# Side-chain replacements in a minibinder against uridine kinase

An exposed strand beside a surface loop poses a mixed chemical problem: a binder must satisfy backbone hydrogen bonds while accommodating both hydrophobic and charged side chains. Uridine kinase presented such a site to a 64-residue minibinder. All structures and changes in binding described here were computed, and none was measured.

Target sequence: MSGLSDNRRVLVESVAEEFLHNSRRGRRLVAVEGASDAPAARFADDLATILGERGQHAVRVSLGDVDEATLRRDTIEPFRAGTLPGADEDAVLVVDGRRLLNDAVRGVWHFTVWTLAGDDLPHSGVNVDVDVTDEDSPKRYFYDLCKLPPSFGERRPAAS

Starting binder: MLEVKDSRLGRYARVGSLVVWEDDAEDAPDAVKVYSRDPDSPEYPRLRREVERLHPEILRELRR

In the starting model, the binder's fourth strand and adjoining loop paired with target Phe142 to Cys146. Its sheet faced the target loop around Pro122, and its helix ran from target Phe142 to Leu148. Replacements were always in the binder, and residues numbered above 100 belong to the target. Each trial was compared with the parent sequence, the best design at that point, which changed only where stated.

## The helix and the loop facing target Trp114

Trial 1, p.Tyr44Asn, replaced a helix residue that rested against target Phe142. It was predicted to weaken binding greatly. No reliable pose emerged, but the small polar amide probably could not reproduce the packing between aromatic rings.

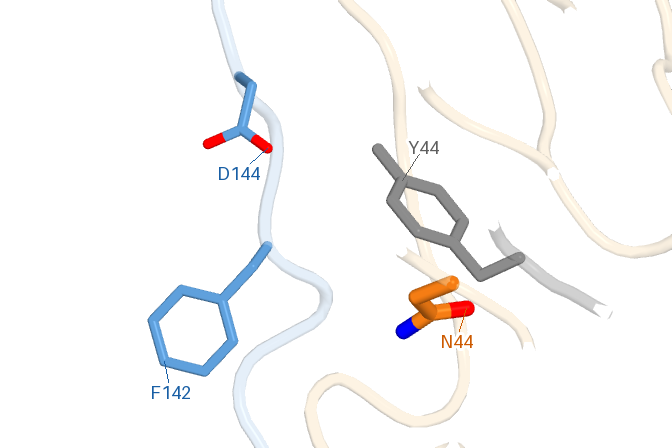
Binder p.Tyr44Asn, with the old side chain gray, the new one orange, and target Phe142 and Asp144 blue. Each close-up shows one of several predicted models, with close polar atoms joined by dashes; only those that persist from model to model count as bonds in the text.

In trial 2, p.Leu9Phe altered a loop residue lying against target Trp114 and His123. The prediction was for weaker binding. The complex could not be modelled confidently; a rigid ring may have fitted this spot less well than leucine.

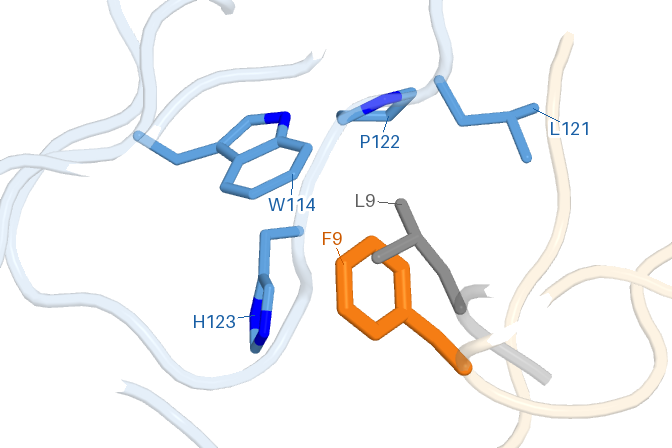
p.Leu9Phe beside target Trp114 and Leu121 to His123.

Trial 3 introduced p.His55Leu where the helix met target Cys146, Lys147 and Leu148. This was predicted to strengthen binding and was carried forward. Leu55 only grazed those residues, but target Leu148 gained a backbone hydrogen bond with binder Asp30 and packing from binder Leu59. The benefit may have come from neighbours settling around the nonpolar side chain.

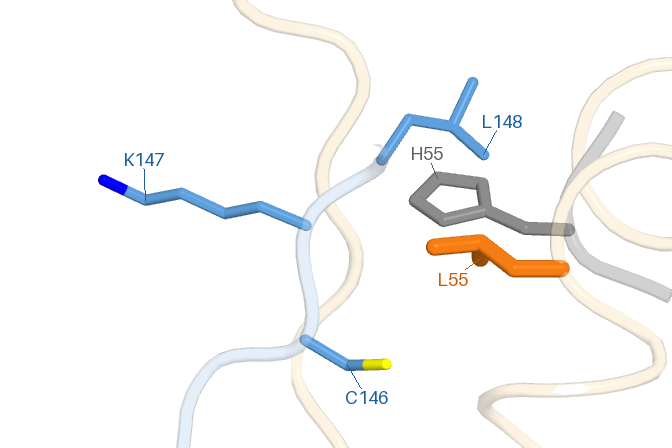
p.His55Leu with target Cys146, Lys147 and Leu148.

## The loop facing target Asp131

Trial 4, p.Arg37Pro, replaced an arginine that formed a salt bridge with target Asp131, hydrogen-bonded to Thr133 and the Gly118 backbone, and lay against Gly118 and Tyr141. Predicted binding weakened sharply. Proline merely brushed Asp131 and Lys139, and probably constrained the loop as well as removing its polar contacts.

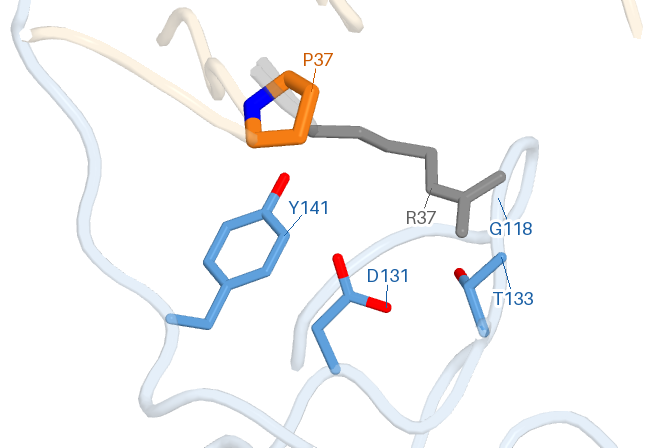
p.Arg37Pro with target Gly118, Asp131, Thr133 and Tyr141.

Trial 5 exchanged the same arginine through p.Arg37Val and was predicted to weaken binding. Valine packed against target Asp131, Lys139 and Tyr141, which may explain a smaller penalty than proline's, but it supplied neither charge nor side-chain hydrogen bonds.

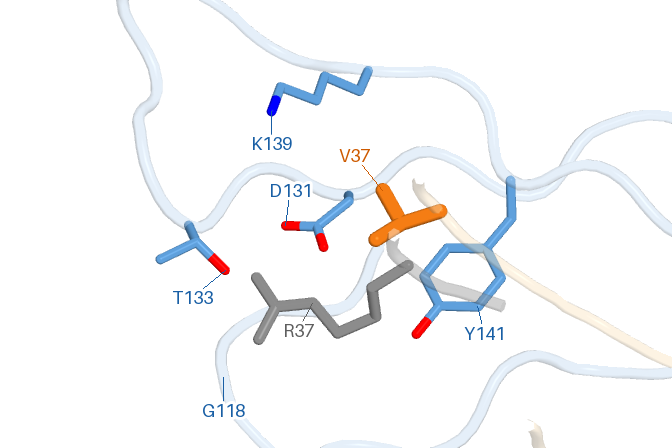
p.Arg37Val with target Gly118, Asp131, Thr133, Lys139 and Tyr141.

## The flanks of the paired strand

Trial 6 combined p.Tyr12Val + p.Asp30Ile. Tyr12, in the second strand, touched target Leu121, while loop residue Asp30 bonded to Leu148 through the backbone. The pair was predicted to weaken binding greatly. Both contacts survived and Ile30 added packing against Leu148, so the contacts did not explain the result.

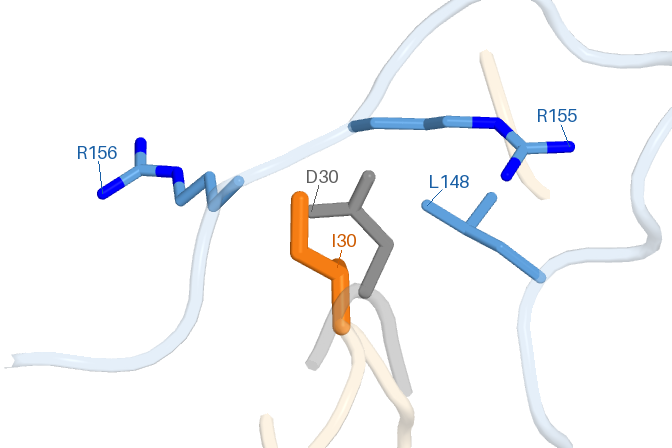
p.Asp30Ile near target Leu148, Arg155 and Arg156.

In trial 7, p.Glu52Arg changed a helix residue that scarcely reached target Cys146. Modelled binding strengthened, and the replacement joined the parent sequence. Arg52 lay against Cys146, while binder Arg48 gained packing with Asp144 and binder Asp23 with Leu145. Arginine's longer reach plausibly improved the fit along the helix.

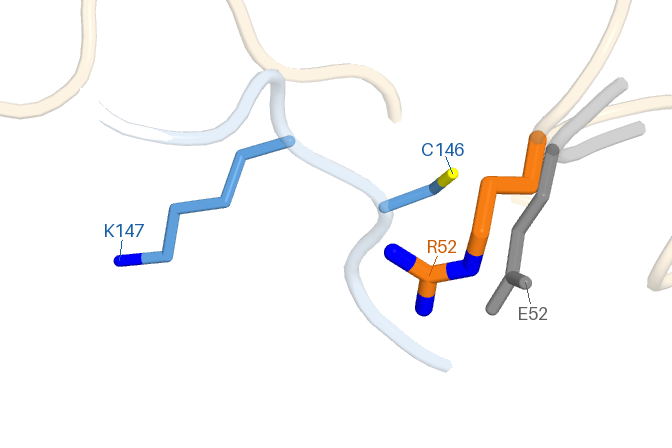
p.Glu52Arg beside target Cys146 and Lys147.

Trial 8, p.Ala25Leu, enlarged a loop residue with no persistent target contact. Much weaker binding was predicted. Leu25 also found no steady partner. Although binder Leu59 reached target Phe152, binder Val19 lost Leu121 and Pro122, and binder Asp23 lost Leu145, suggesting an indirect shift in the pose.

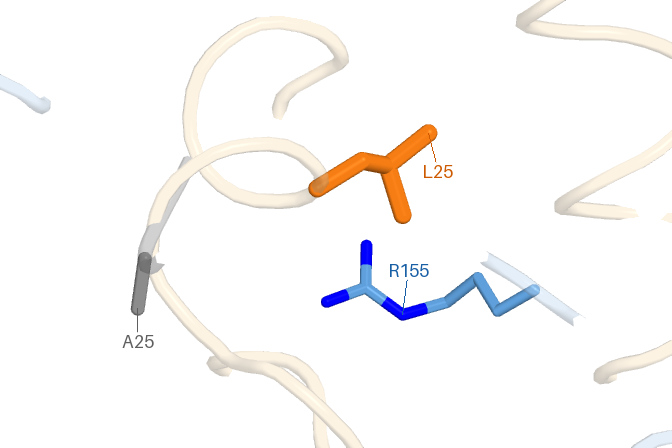
p.Ala25Leu near target Arg155, with the old binder superimposed on the new pose.

Trial 9 made p.Ser7Lys + p.Arg14Pro. Ser7, in a loop, lightly touched target Leu121, and Arg14, in the second strand, skimmed Asp119 and Leu121. Together they were predicted to weaken binding severely, and no dependable pose resulted. Proline, lacking a backbone amide hydrogen, may have disrupted the strand, but its effect was not isolated.

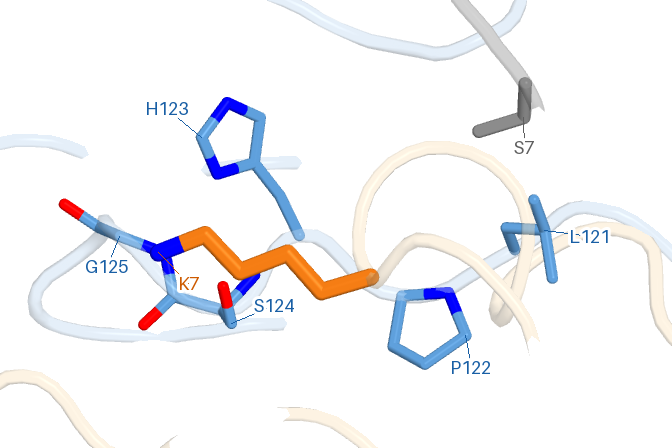
p.Ser7Lys beside target Leu121 to Gly125, with the variant superimposed on the earlier pose.

In trial 10, p.Pro56Arg replaced a helix residue resting on target Leu148. This was predicted to weaken binding. Arginine kept only a glancing contact, suggesting that the compact, nonpolar proline ring suited the leucine better.

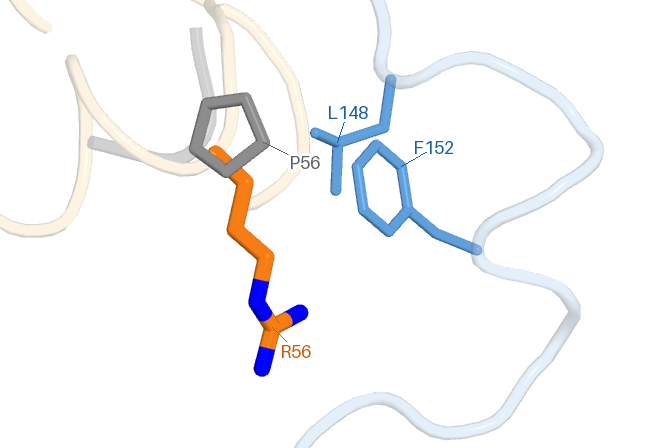
p.Pro56Arg with target Leu148 and Phe152.

Trial 11 paired p.Arg8Gly + p.Val32Ile. Loop residue Arg8 grazed target Gly34, Ala35 and Trp114, and fourth-strand Val32 shared a backbone hydrogen bond with Cys146. Computed binding weakened greatly, leaving the pose uncertain. Either a looser loop or crowding at the strand could have contributed.

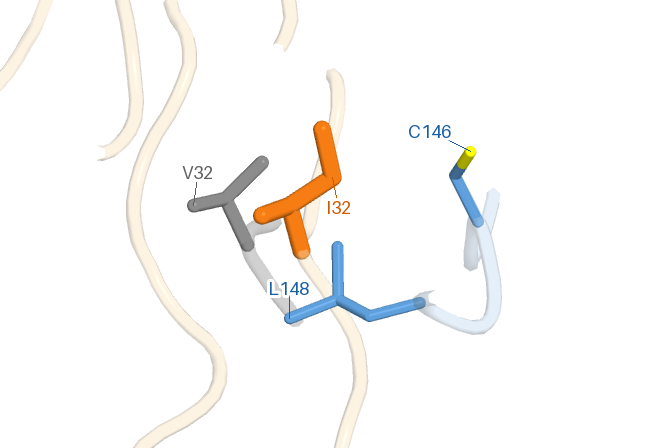
p.Val32Ile beside target Cys146 and Leu148.

Trial 12, p.Asp24Pro + p.Ala31Arg, changed a loop aspartate salt-bridged to target Arg106 and a strand alanine lying against Lys147. The combination was predicted to weaken binding greatly, and the binder could not be placed reliably. Loss of the salt bridge and charge repulsion near Lys147 were plausible but inseparable causes.

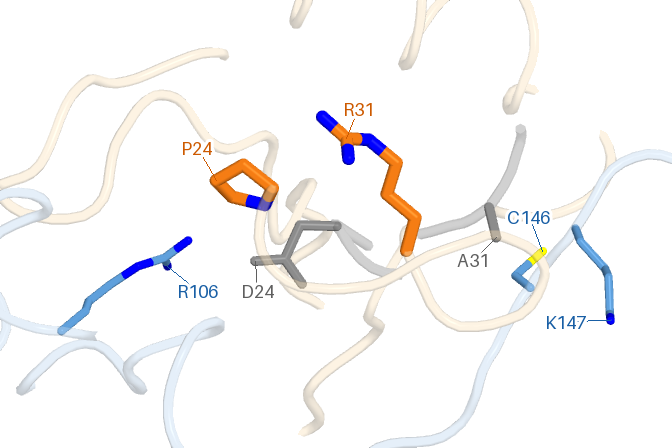
p.Asp24Pro + p.Ala31Arg with target Arg106, Cys146 and Lys147, the variant superimposed on the earlier pose.

Trial 13 applied p.Arg8Met alone, at the light contact with target Gly34, Ala35 and Trp114. Binding was predicted to weaken sharply, with no trustworthy pose. Such marginal contacts did not account for this, although both methionine and the earlier glycine removed a charged group that may have mattered.

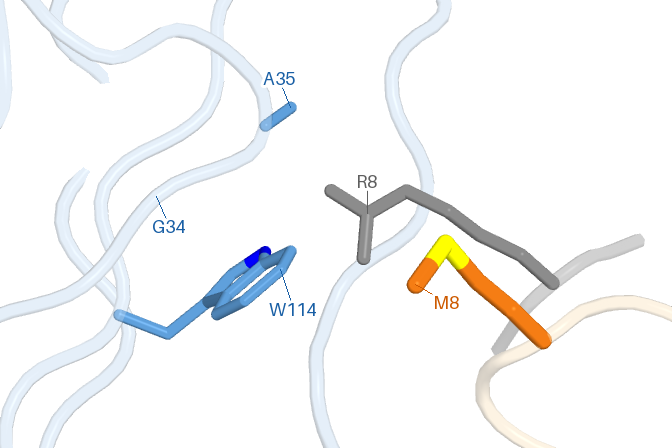
p.Arg8Met near target Gly34, Ala35 and Trp114.

## The surface from target Phe142 to Cys146

Trial 14, p.Arg48Met, replaced a helix arginine that formed a salt bridge with target Asp144, hydrogen-bonded to the Leu145 backbone and packed against Asp144 and Cys146. It was predicted to weaken binding. Methionine only brushed Asp144 and Cys146, and binder Ser36 and Pro39 lost their contacts with Phe142. The charged group probably helped hold this region in register.

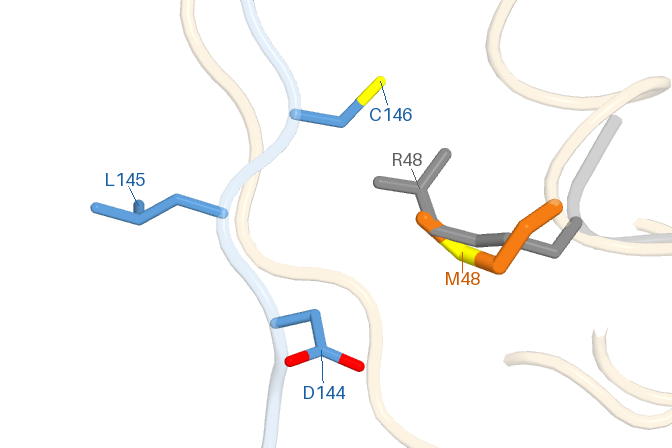
p.Arg48Met with target Asp144, Leu145 and Cys146.

In trial 15, p.Arg48Ala shortened the same side chain. Here the predicted weakening was large. Alanine made no lasting target contact, and binder Tyr44 left Phe142 while gaining a hydrogen bond to Asp144. Comparison with methionine suggested that both length and charge counted.

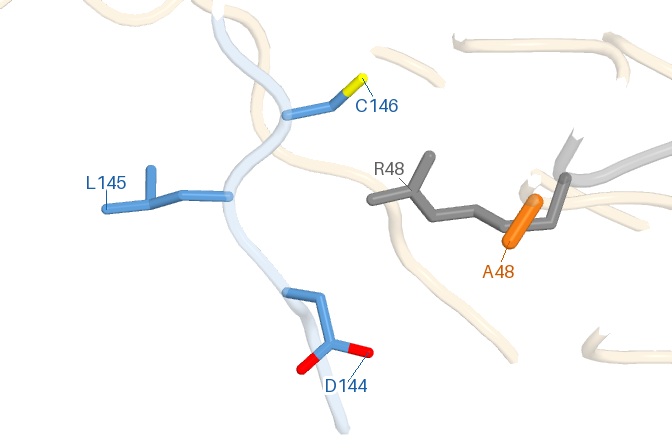
p.Arg48Ala with target Asp144, Leu145 and Cys146.

Trial 16 placed p.Ser36Val at a loop residue whose backbone bonded to that of target Phe142. Weaker binding was predicted. The bond persisted, but packing was lost between binder Arg37 and Gly118, binder Tyr44 and Phe142, and binder Arg48 and Asp144. The branched valine may have displaced its neighbours.

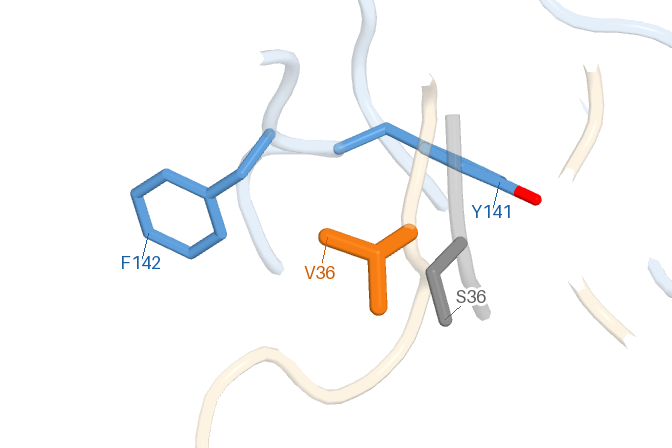
p.Ser36Val beside target Tyr141 and Phe142.

Trial 17 combined p.Val32Met + p.Pro39Trp, at the backbone pairing with target Cys146 and a loop contact with Phe142, respectively. It was predicted to weaken binding greatly. Met32 kept the pairing and Trp39 spread across Phe142, Tyr143 and Asp144, but the binder lost packing at Leu145, Lys147 and Leu148. Added bulk from either replacement may have loosened that end of the interface.

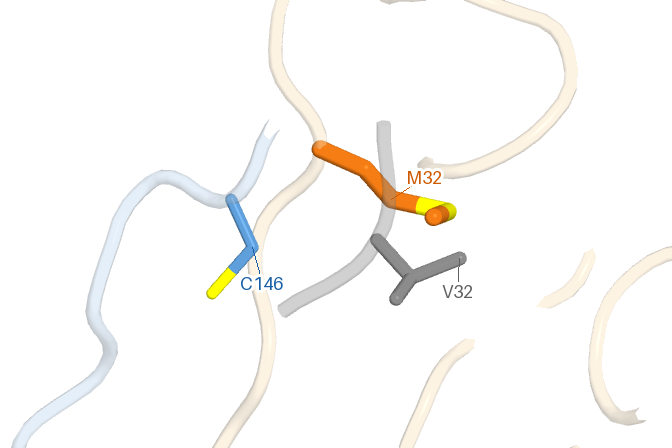
p.Val32Met beside target Cys146.

## The target loop around Pro122

In trial 18, p.Leu9Glu changed the leucine lying against target Trp114 and His123. Predicted binding weakened greatly, and the pose was unresolved. Burying a carboxylate there would probably be costly; together with trial 2, this suggested a preference for a moderately sized aliphatic group.

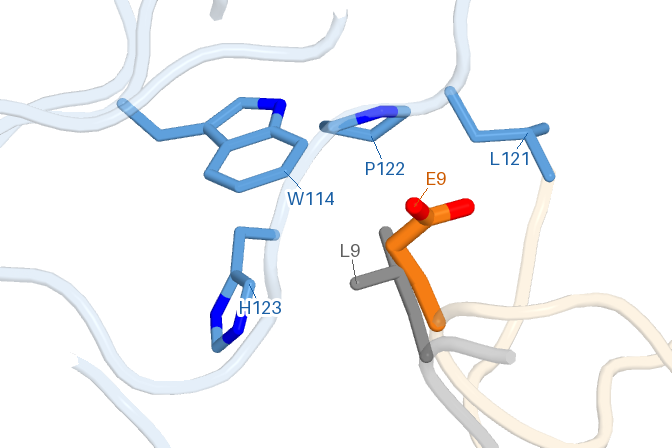
p.Leu9Glu beside target Trp114 and Leu121 to His123.

Trial 19 made p.Val19Leu + p.Trp21Phe in the third strand. Val19 touched target Leu121 and Pro122, while Trp21 hydrogen-bonded to the Pro122 backbone and rested on Ser124. The pair was predicted to strengthen binding and was retained. Both new residues packed against Pro122, and Phe21 kept Ser124. Binder Leu9 now reached Leu121, and binder Arg37 bonded to the Asp120 backbone. A better fit around the loop may have outweighed the lost indole hydrogen bond, although neither replacement could be credited alone.

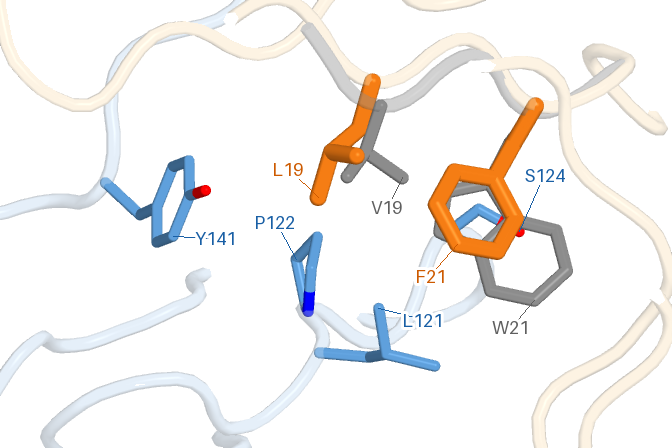
p.Val19Leu + p.Trp21Phe with target Leu121, Pro122, Ser124 and Tyr141.

## The whole interface

The best design carried p.Val19Leu + p.Trp21Phe + p.Glu52Arg + p.His55Leu. Its interface was modelled confidently, and it was predicted to bind much more strongly than the starting binder.

Final binder: MLEVKDSRLGRYARVGSLLVFEDDAEDAPDAVKVYSRDPDSPEYPRLRREVRRLLPEILRELRR

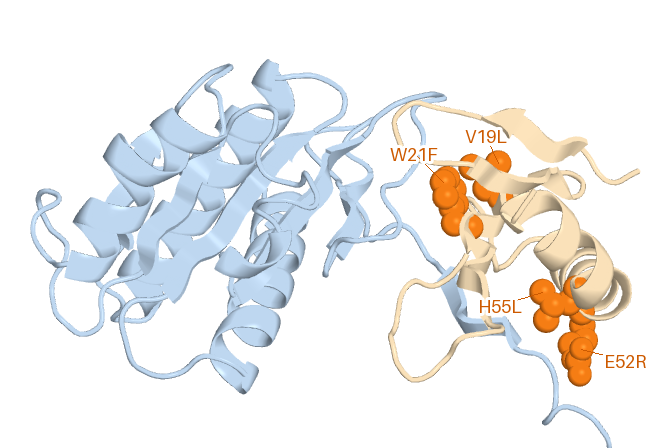
The final complex, with the target pale blue, the binder pale orange and side chains differing from the start as orange spheres.

The predictions favored a binder whose backbone at positions 30, 32, 34 and 36 paired with target Leu148, Cys146, Asp144 and Phe142, with arginines at 37 and 48 reaching Asp131 and Asp144. Along the helix, they preferred aromatic Tyr44 against Phe142, long Arg52 against Cys146, and nonpolar Leu55 and Pro56 near Leu148. At the target loop, they favored hydrophobic packing from binder Leu9 and from Leu19 together with Phe21.

They disfavored removing the binder's arginines at 8, 37 or 48, placing an acid or aromatic ring at 9, and adding bulk at 25 or 36. Every variant that introduced proline or altered Val32 also fared poorly, although most carried a second replacement. Extra contacts alone did not ensure stronger predicted binding, particularly when packing elsewhere was lost.